# Mutating a Minibinder Against an Archaeal Nucleotide Hydrolase

Target, an archaeal 2'-deoxynucleoside 5'-phosphate N-hydrolase 1: MNRTRRVFFSCSMRGGYSRVKQAELRKIPDMIEELDLELLSRHQTQANFAERESRLTNQQIHDRDYRWLEEADLVIAEITNPSLGVGAEIADAIHLKLPVLAVYKREYEDQISAYIRGKPGVVSRAYSDHGELKERIREFIQQEKPADSKVKSGLASLQFLY

Starting binder, 83 residues: MKLTKEELKQLIIDRAAEAAALKAAGLATEETTPTAIFFKLMDMAWDWAADTGNDREGNELIQTLISQFALQFGPKYVRFLYR

Modelled complex:
Amino acid sequence: MNRTRRVFFSCSMRGGYSRVKQAELRKIPDMIEELDLELLSRHQTQANFAERESRLTNQQIHDRDYRWLEEADLVIAEITNPSLGVGAEIADAIHLKLPVLAVYKREYEDQISAYIRGKPGVVSRAYSDHGELKERIREFIQQEKPADSKVKSGLASLQFLY
Amino acid sequence: MKLTKEELKQLIIDRAAEAAALKAAGLATEETTPTAIFFKLMDMAWDWAADTGNDREGNELIQTLISQFALQFGPKYVRFLYR
Repeated sequence: MNRTRRVFFSCSMRGGYSRVKQAELRKIPDMIEELDLELLSRHQTQANFAERESRLTNQQIHDRDYRWLEEADLVIAEITNPSLGVGAEIADAIHLKLPVLAVYKREYEDQISAYIRGKPGVVSRAYSDHGELKERIREFIQQEKPADSKVKSGLASLQFLY
Repeated sequence: MKLTKEELKQLIIDRAAEAAALKAAGLATEETTPTAIFFKLMDMAWDWAADTGNDREGNELIQTLISQFALQFGPKYVRFLYR
């Protein structure tokens, strides 16, 4: 049985004029876990998140998040809201040779970074609602399954994604 | 009754000050922590913008929210928004 794959989820929670609301972004962690994945940055949904983050230096935040990238098996990034940090994490993930799925709201397709969408190693997918988003993630994790080219009959200790 | 922009702006200012007072008095509950109040007010501003169709003024309300929480709790409190 393969261990549960670990995901680094990257998104911008920017409070200015943004294209995806915070409430919509906060549902994506649950969606990832429903697909039998382990989310490394679950702390983003805690009630006191802003207070905890305010006590850290910029270096501490960077080092924690980079360590999560080093521990991840794959990256999912929501890129509809523009963010330097999300872009930097995608670049670091590609340098670390991680699979990267970048998703964006279809109505903003012409405003999504061409540099990110054109980056080798980044799989980019549009979505219109959370049902379609979940399907984009499911498709991605099926394509990125390690050592899944052989069918193993029911007694193997392999974990299957359904 | 639906709030006007000015009424929601004043509500944001008042609730930020209230969150600071509750925290300072040790009276905040899980639902009234500064973080919980911040996200509730942000959702209200977004809902206001959607209901009125006025995204520009909705963004101005969110900027007021950010400024008020930075005033009450320090600029690092809102840093997580600018990843």

The site included the target's glycine-containing loop from Met13 to Lys21, the helix bearing Gln22 and Arg26, the stretch from Thr45 to Asn58, and a patch around Ser83 and Glu89. All structures and outcomes here came from structure prediction, not measurement, and real binding may differ. The starting binder, which had no reliable pose on the target, was the initial running best.

## 1. W46E and F80E

The predicted verdict on W46E with F80E was reduced binding. Both replaced aromatic side chains with carboxylates, in the binder's second and fourth helices. Losing nonpolar surface may have hurt, but neither design docked reliably, so contacts could not explain the result. The pair was dropped.

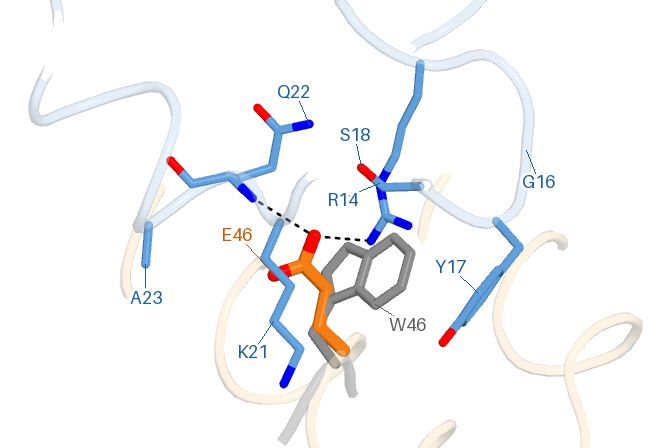
W46E near target Tyr17, Ser18 and Lys21, with the old side chain gray, the new one orange and target residues blue. Here and below, any dashes link polar atoms that lie close in one sampled model; the discussion ignores those that don't recur across predictions.

## 2. E30M

Predicted affinity after E30M stood about level with that of the running best. Exchanging an acid for a flexible nonpolar side chain in this binder loop left the pose unresolved, and Glu30 stayed.

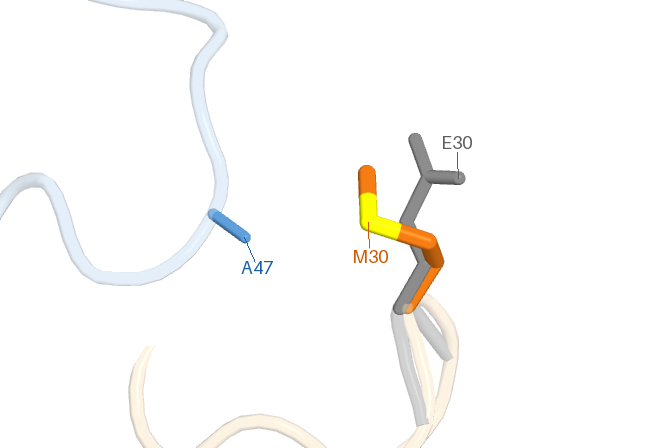
E30M near target Ala47, with the old binder laid onto the new pose.

## 3. I62V and L81Y

With I62V and L81Y in place, modelled binding was about the same as for the running best. A smaller side chain in the third helix and an aromatic one in the fourth still gave no dependable placement. Neither was kept.

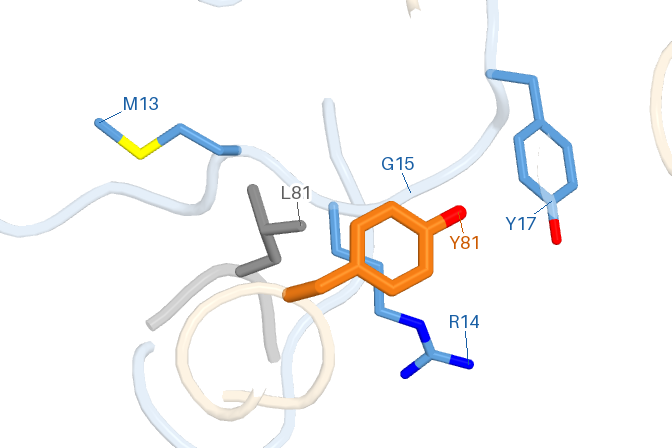
L81Y near target Met13, Arg14, Gly15 and Tyr17.

## 4. N59Q and I62Y

Swapping in N59Q and I62Y gave a stronger predicted binder, and a defined pose emerged. In the binder's third helix, Gln59 lay against target Tyr17 and hydrogen-bonded to its backbone, while Tyr62 rested on target Gly16 and Tyr17. Glutamine reaches farther than asparagine, and a flat ring can cover backbone left exposed by glycine. Either may have helped, and both entered the running best.

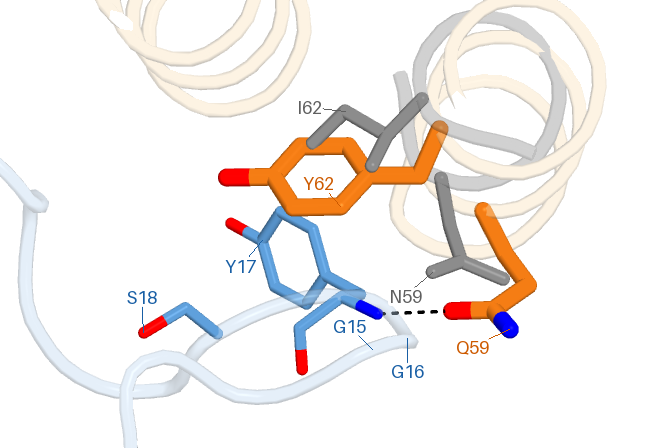
N59Q and I62Y near target Gly15, Gly16, Tyr17 and Ser18.

## 5. E30V, M42W, W46Q and R79H

For E30V, M42W, W46Q and R79H together, the computed verdict was greatly reduced binding. Binder Glu30 had only grazed target Ala47, but Met42 had leaned on target Gln22, and Trp46 had covered target Ser18, Val20 and Lys21, bonding to the Ser18 backbone. Binder Arg79 had hydrogen-bonded to target Asn58 and the backbone of Glu53 and Leu56, a span that histidine probably could not match. The pose dissolved, with no single mutation clearly responsible, and all were discarded.

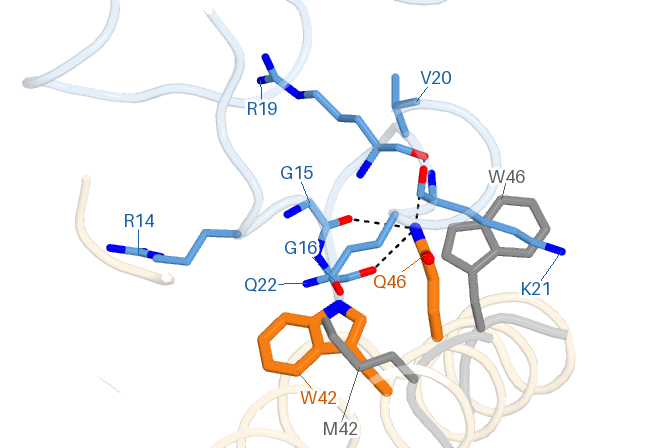
W46Q and M42W near target Gly15, Gly16, Val20, Lys21 and Gln22.

## 6. Y77F

Expected affinity after Y77F stood far above that of the running best. Both rings, in the binder's fourth helix, packed against target Ala50 and Glu51. The tyrosine hydroxyl had shown no hydrogen bond to the target, so removing it may have spared the cost of stripping water from an unpartnered polar group.

Elsewhere, binder Thr35 gained hydrogen bonds to target Glu51 and the Phe49 backbone, and Glu30 settled against target Ala47, while Leu81 left target Met13. Phe77 was carried forward.

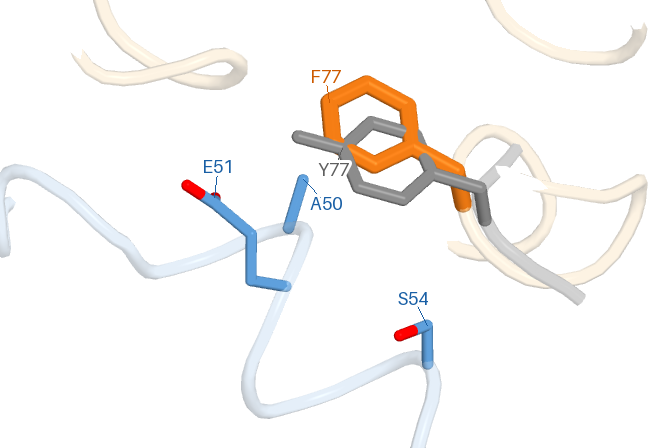
Y77F near target Ala50, Glu51 and Ser54.

## 7. K76R

With K76R in place, predicted binding was much like that of the running best. Lysine and arginine each lay against target Ser54 without forming a salt bridge, suggesting that either long basic side chain would serve. Lys76 remained.

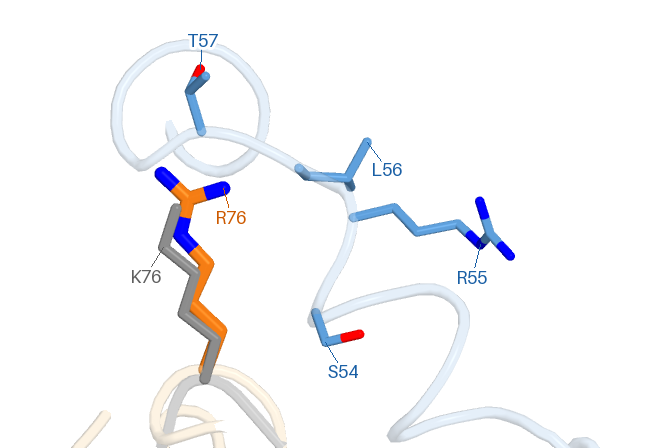
K76R near target Ser54, Arg55, Leu56 and Thr57.

## 8. T35V, R56E, Q59D and Y62I

Introducing T35V, R56E, Q59D and Y62I produced a far weaker binder in the model. Binder Thr35 had hydrogen-bonded to target Glu51 and the backbone of Phe49 and Ala50; valine has a similar shape but no hydroxyl for such bonds. Binder Gln59 had touched target Tyr17 and Tyr62 had covered target Gly15 and Gly16, whereas Arg56 had no lasting contact.

No credible pose survived, and the set was rejected. The missing hydroxyl was a plausible cause, but was not tested alone.

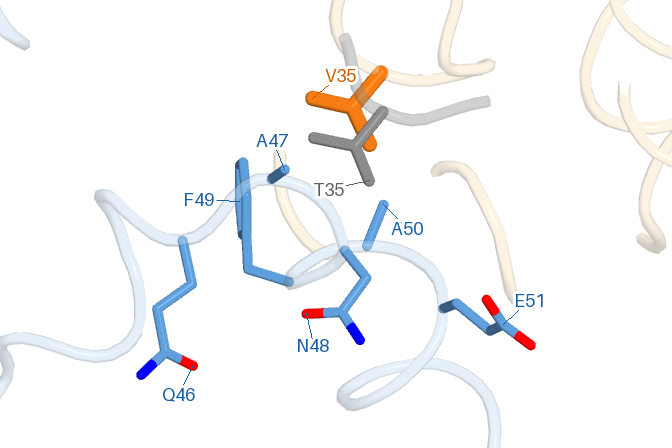
T35V near target Ala47, Asn48, Phe49, Ala50 and Glu51.

## 9. F39L, F77I, R79E and L81W

The modelled verdict on F39L, F77I, R79E and L81W was sharply reduced binding. The binder gave up the Phe39 ring on target Met13 and Arg26 and the Phe77 ring on target Ala50 and Glu51. Glutamate could not donate Arg79's hydrogen bonds to target backbone carbonyls, and tryptophan added bulk where Leu81 had met target Gly15. Any of these could have cost the design its defined pose, and none was retained.

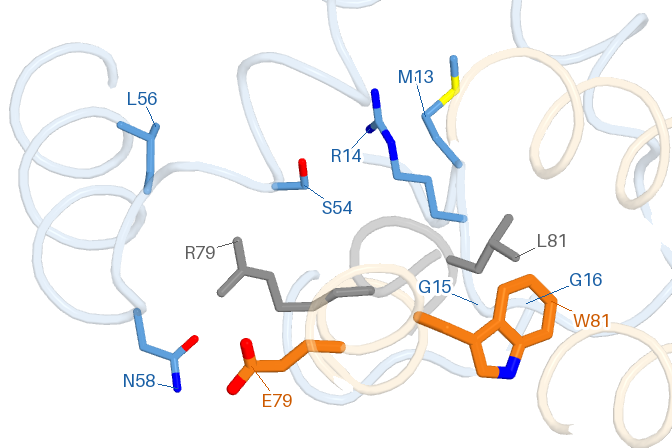
L81W and R79E near target Gly15, Ser54, Leu56 and Asn58.

## 10. F77K

Computed affinity after F77K fell far below that of the running best. Although target Glu51 offered an opposite charge, the binder no longer docked reliably. Position 77 apparently needed a nonpolar face against target Ala50 and Glu51 more than a charge partner, consistent with phenylalanine's advantage over tyrosine. Phe77 stayed.

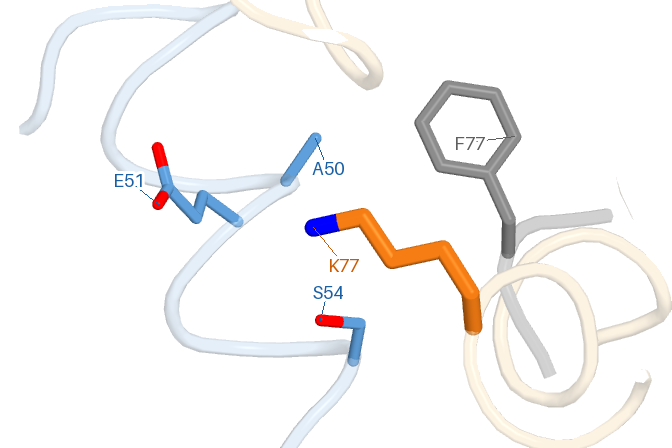
F77K near target Ala50, Glu51 and Ser54.

## 11. R83H

With R83H in place, expected binding was about equal to that of the running best. The binder's terminal arginine had formed salt bridges with target Asp65 and Glu89. Histidine instead hydrogen-bonded to Glu89, gained packing and a backbone bond with target Gly85, and kept the bond to target Ser83. These contacts may have offset the lost ion pairs. Arg83 was retained.

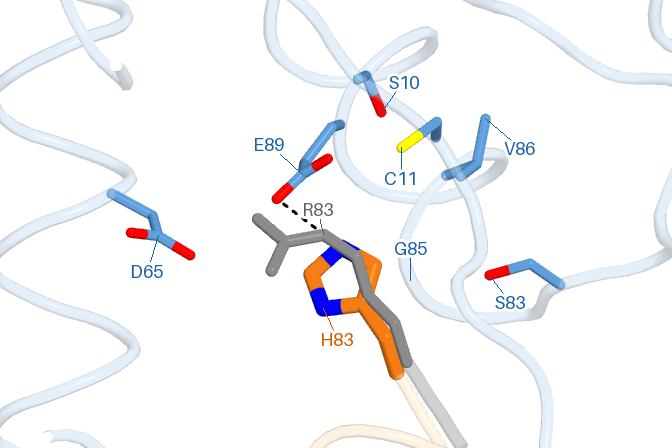
R83H near target Asp65, Ser83, Gly85 and Glu89.

## 12. K5F, P34A, W46D and Y62I

Swapping in K5F, P34A, W46D and Y62I left a weaker predicted binder. Binder position 5 stayed clear of the target, and Ala34 traded proline's packing on target Glu51 for a backbone hydrogen bond. Binder Asp46 still touched target Lys21 but no longer Val20, while Ile62 lost target Gly15 and Gly16 and merely brushed Arg14.

Binder Asp43 also shifted from target Lys21 and Ala23 to Gln22. Thinner coverage of this region was a likely cause, and the mutations were dropped.

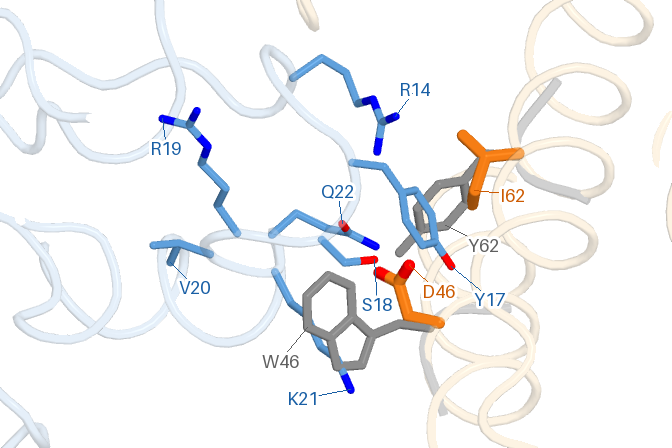
W46D and Y62I near target Arg14, Tyr17, Val20 and Lys21.

## 13. E30Q and Y62F

The predicted verdict on E30Q with Y62F was essentially unchanged binding. Binder Gln30 met target Ala47 as glutamate had, and Phe62 kept target Gly16, though not Gly15. Neither the charge at 30 nor the hydroxyl at 62 seemed essential. The running best stood.

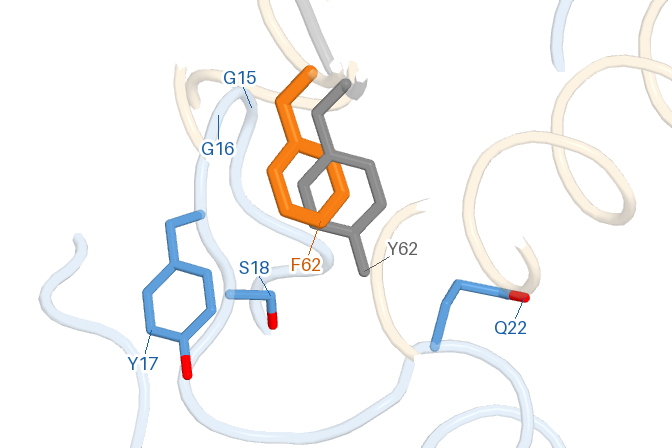
Y62F near target Gly15, Gly16 and Tyr17.

## 14. T33S and W46H

Modelled affinity after T33S and W46H stood below that of the running best. Binder Thr33 had packed on target Ala47 and bonded to its backbone; serine, a methyl group smaller, lost both contacts and only skimmed target Asn48 and Glu51. Binder His46 touched target Ser18 and Lys21 but not Val20, and Asp43 lost its salt bridge to target Arg26. The cost could not be divided between the mutations, and neither was kept.

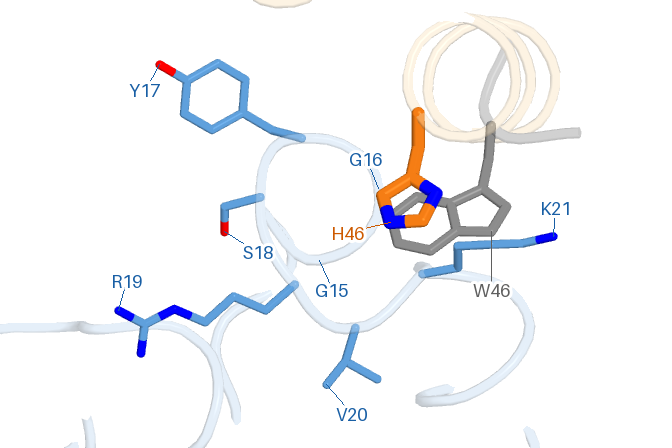
W46H near target Ser18, Val20 and Lys21.

## 15. A36R, W46H, K76R and L81V

With A36R, W46H, K76R and L81V in place, predicted binding was stronger than for the running best. Where alanine had scarcely reached target Ala47, binder Arg36 packed against it and bonded to the Thr45 backbone, despite the like charge of nearby target Arg26. Binder His46 gave up target Val20 but lay against Gly16, Tyr17 and Lys21, with hydrogen bonds to the backbone of Gly16 and Ser18.

Binder Arg76 stayed on target Ser54, Val81 left target Gly15 and barely met Met13 and Arg14, and Asp55 gained a backbone bond to target Tyr17. The new hydrogen bonds may explain the gain, although histidine's different showing in step 14 suggested that its fit depended on the accompanying mutations. All four were carried forward.

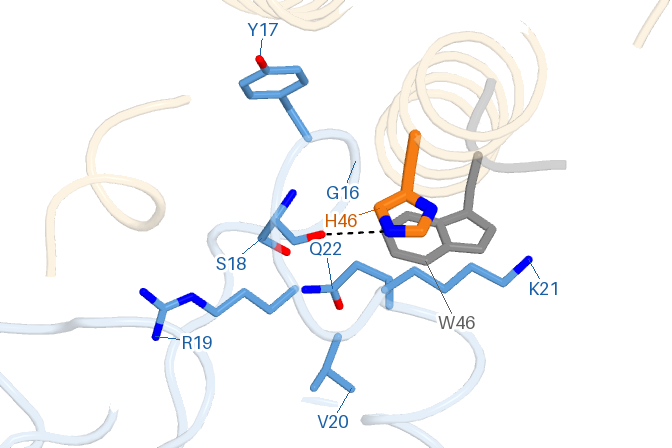
W46H near target Gly16, Tyr17, Ser18 and Lys21.

## 16. D55K

Swapping in D55K left the design binding much like the running best, by prediction. Binder Asp55 had bonded to target Tyr17 through its backbone, whereas lysine made no persistent contact. That bond apparently contributed little, and Asp55 remained.

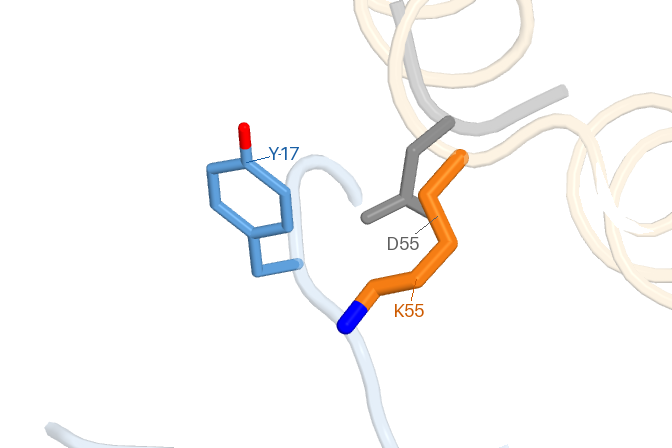
D55K near target Tyr17.

## What this target wants from a binder

The best design came from step 15 and carried A36R, W46H, N59Q, I62Y, K76R, Y77F and L81V. It had a well-defined modelled interface and was predicted to bind far better than the start.

Final binder: MKLTKEELKQLIIDRAAEAAALKAAGLATEETTPTRIFFKLMDMAHDWAADTGNDREGQELYQTLISQFALQFGPRFVRFVYR

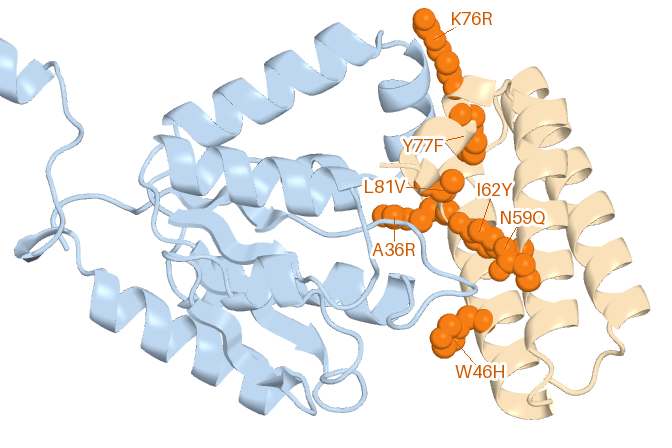
The final complex, with the target pale blue, the binder pale orange and side chains that differ from the start as orange spheres.

The predictions favored nonpolar rings on the target's flat or nonpolar surfaces. The clearest case was binder Phe77 against target Ala50 and Glu51. Binder Phe39 and Phe80 also packed on target Met13, while an aromatic residue at 62, alongside Gln59, suited the target's Gly16–Tyr17 loop.

They also favored designs that hydrogen-bonded to exposed target backbone, although these binder positions were changed only in groups: Thr33, Thr35 and Arg36 along target Thr45 to Ala50, His46 at target Gly16 and Ser18, and Arg79 at target Glu53 and Leu56. Binder positions 30, 55, 76 and 83 tolerated the polar substitutions that were examined singly or in a neutral pair.

The firmest thing to avoid was lysine at binder position 77, where even tyrosine's hydroxyl carried a predicted cost. On less direct evidence, the predictions also disfavored acids at 46, a return to isoleucine at 62, and replacing Thr33, Thr35 or Arg79 with side chains unable to keep their hydrogen bonds.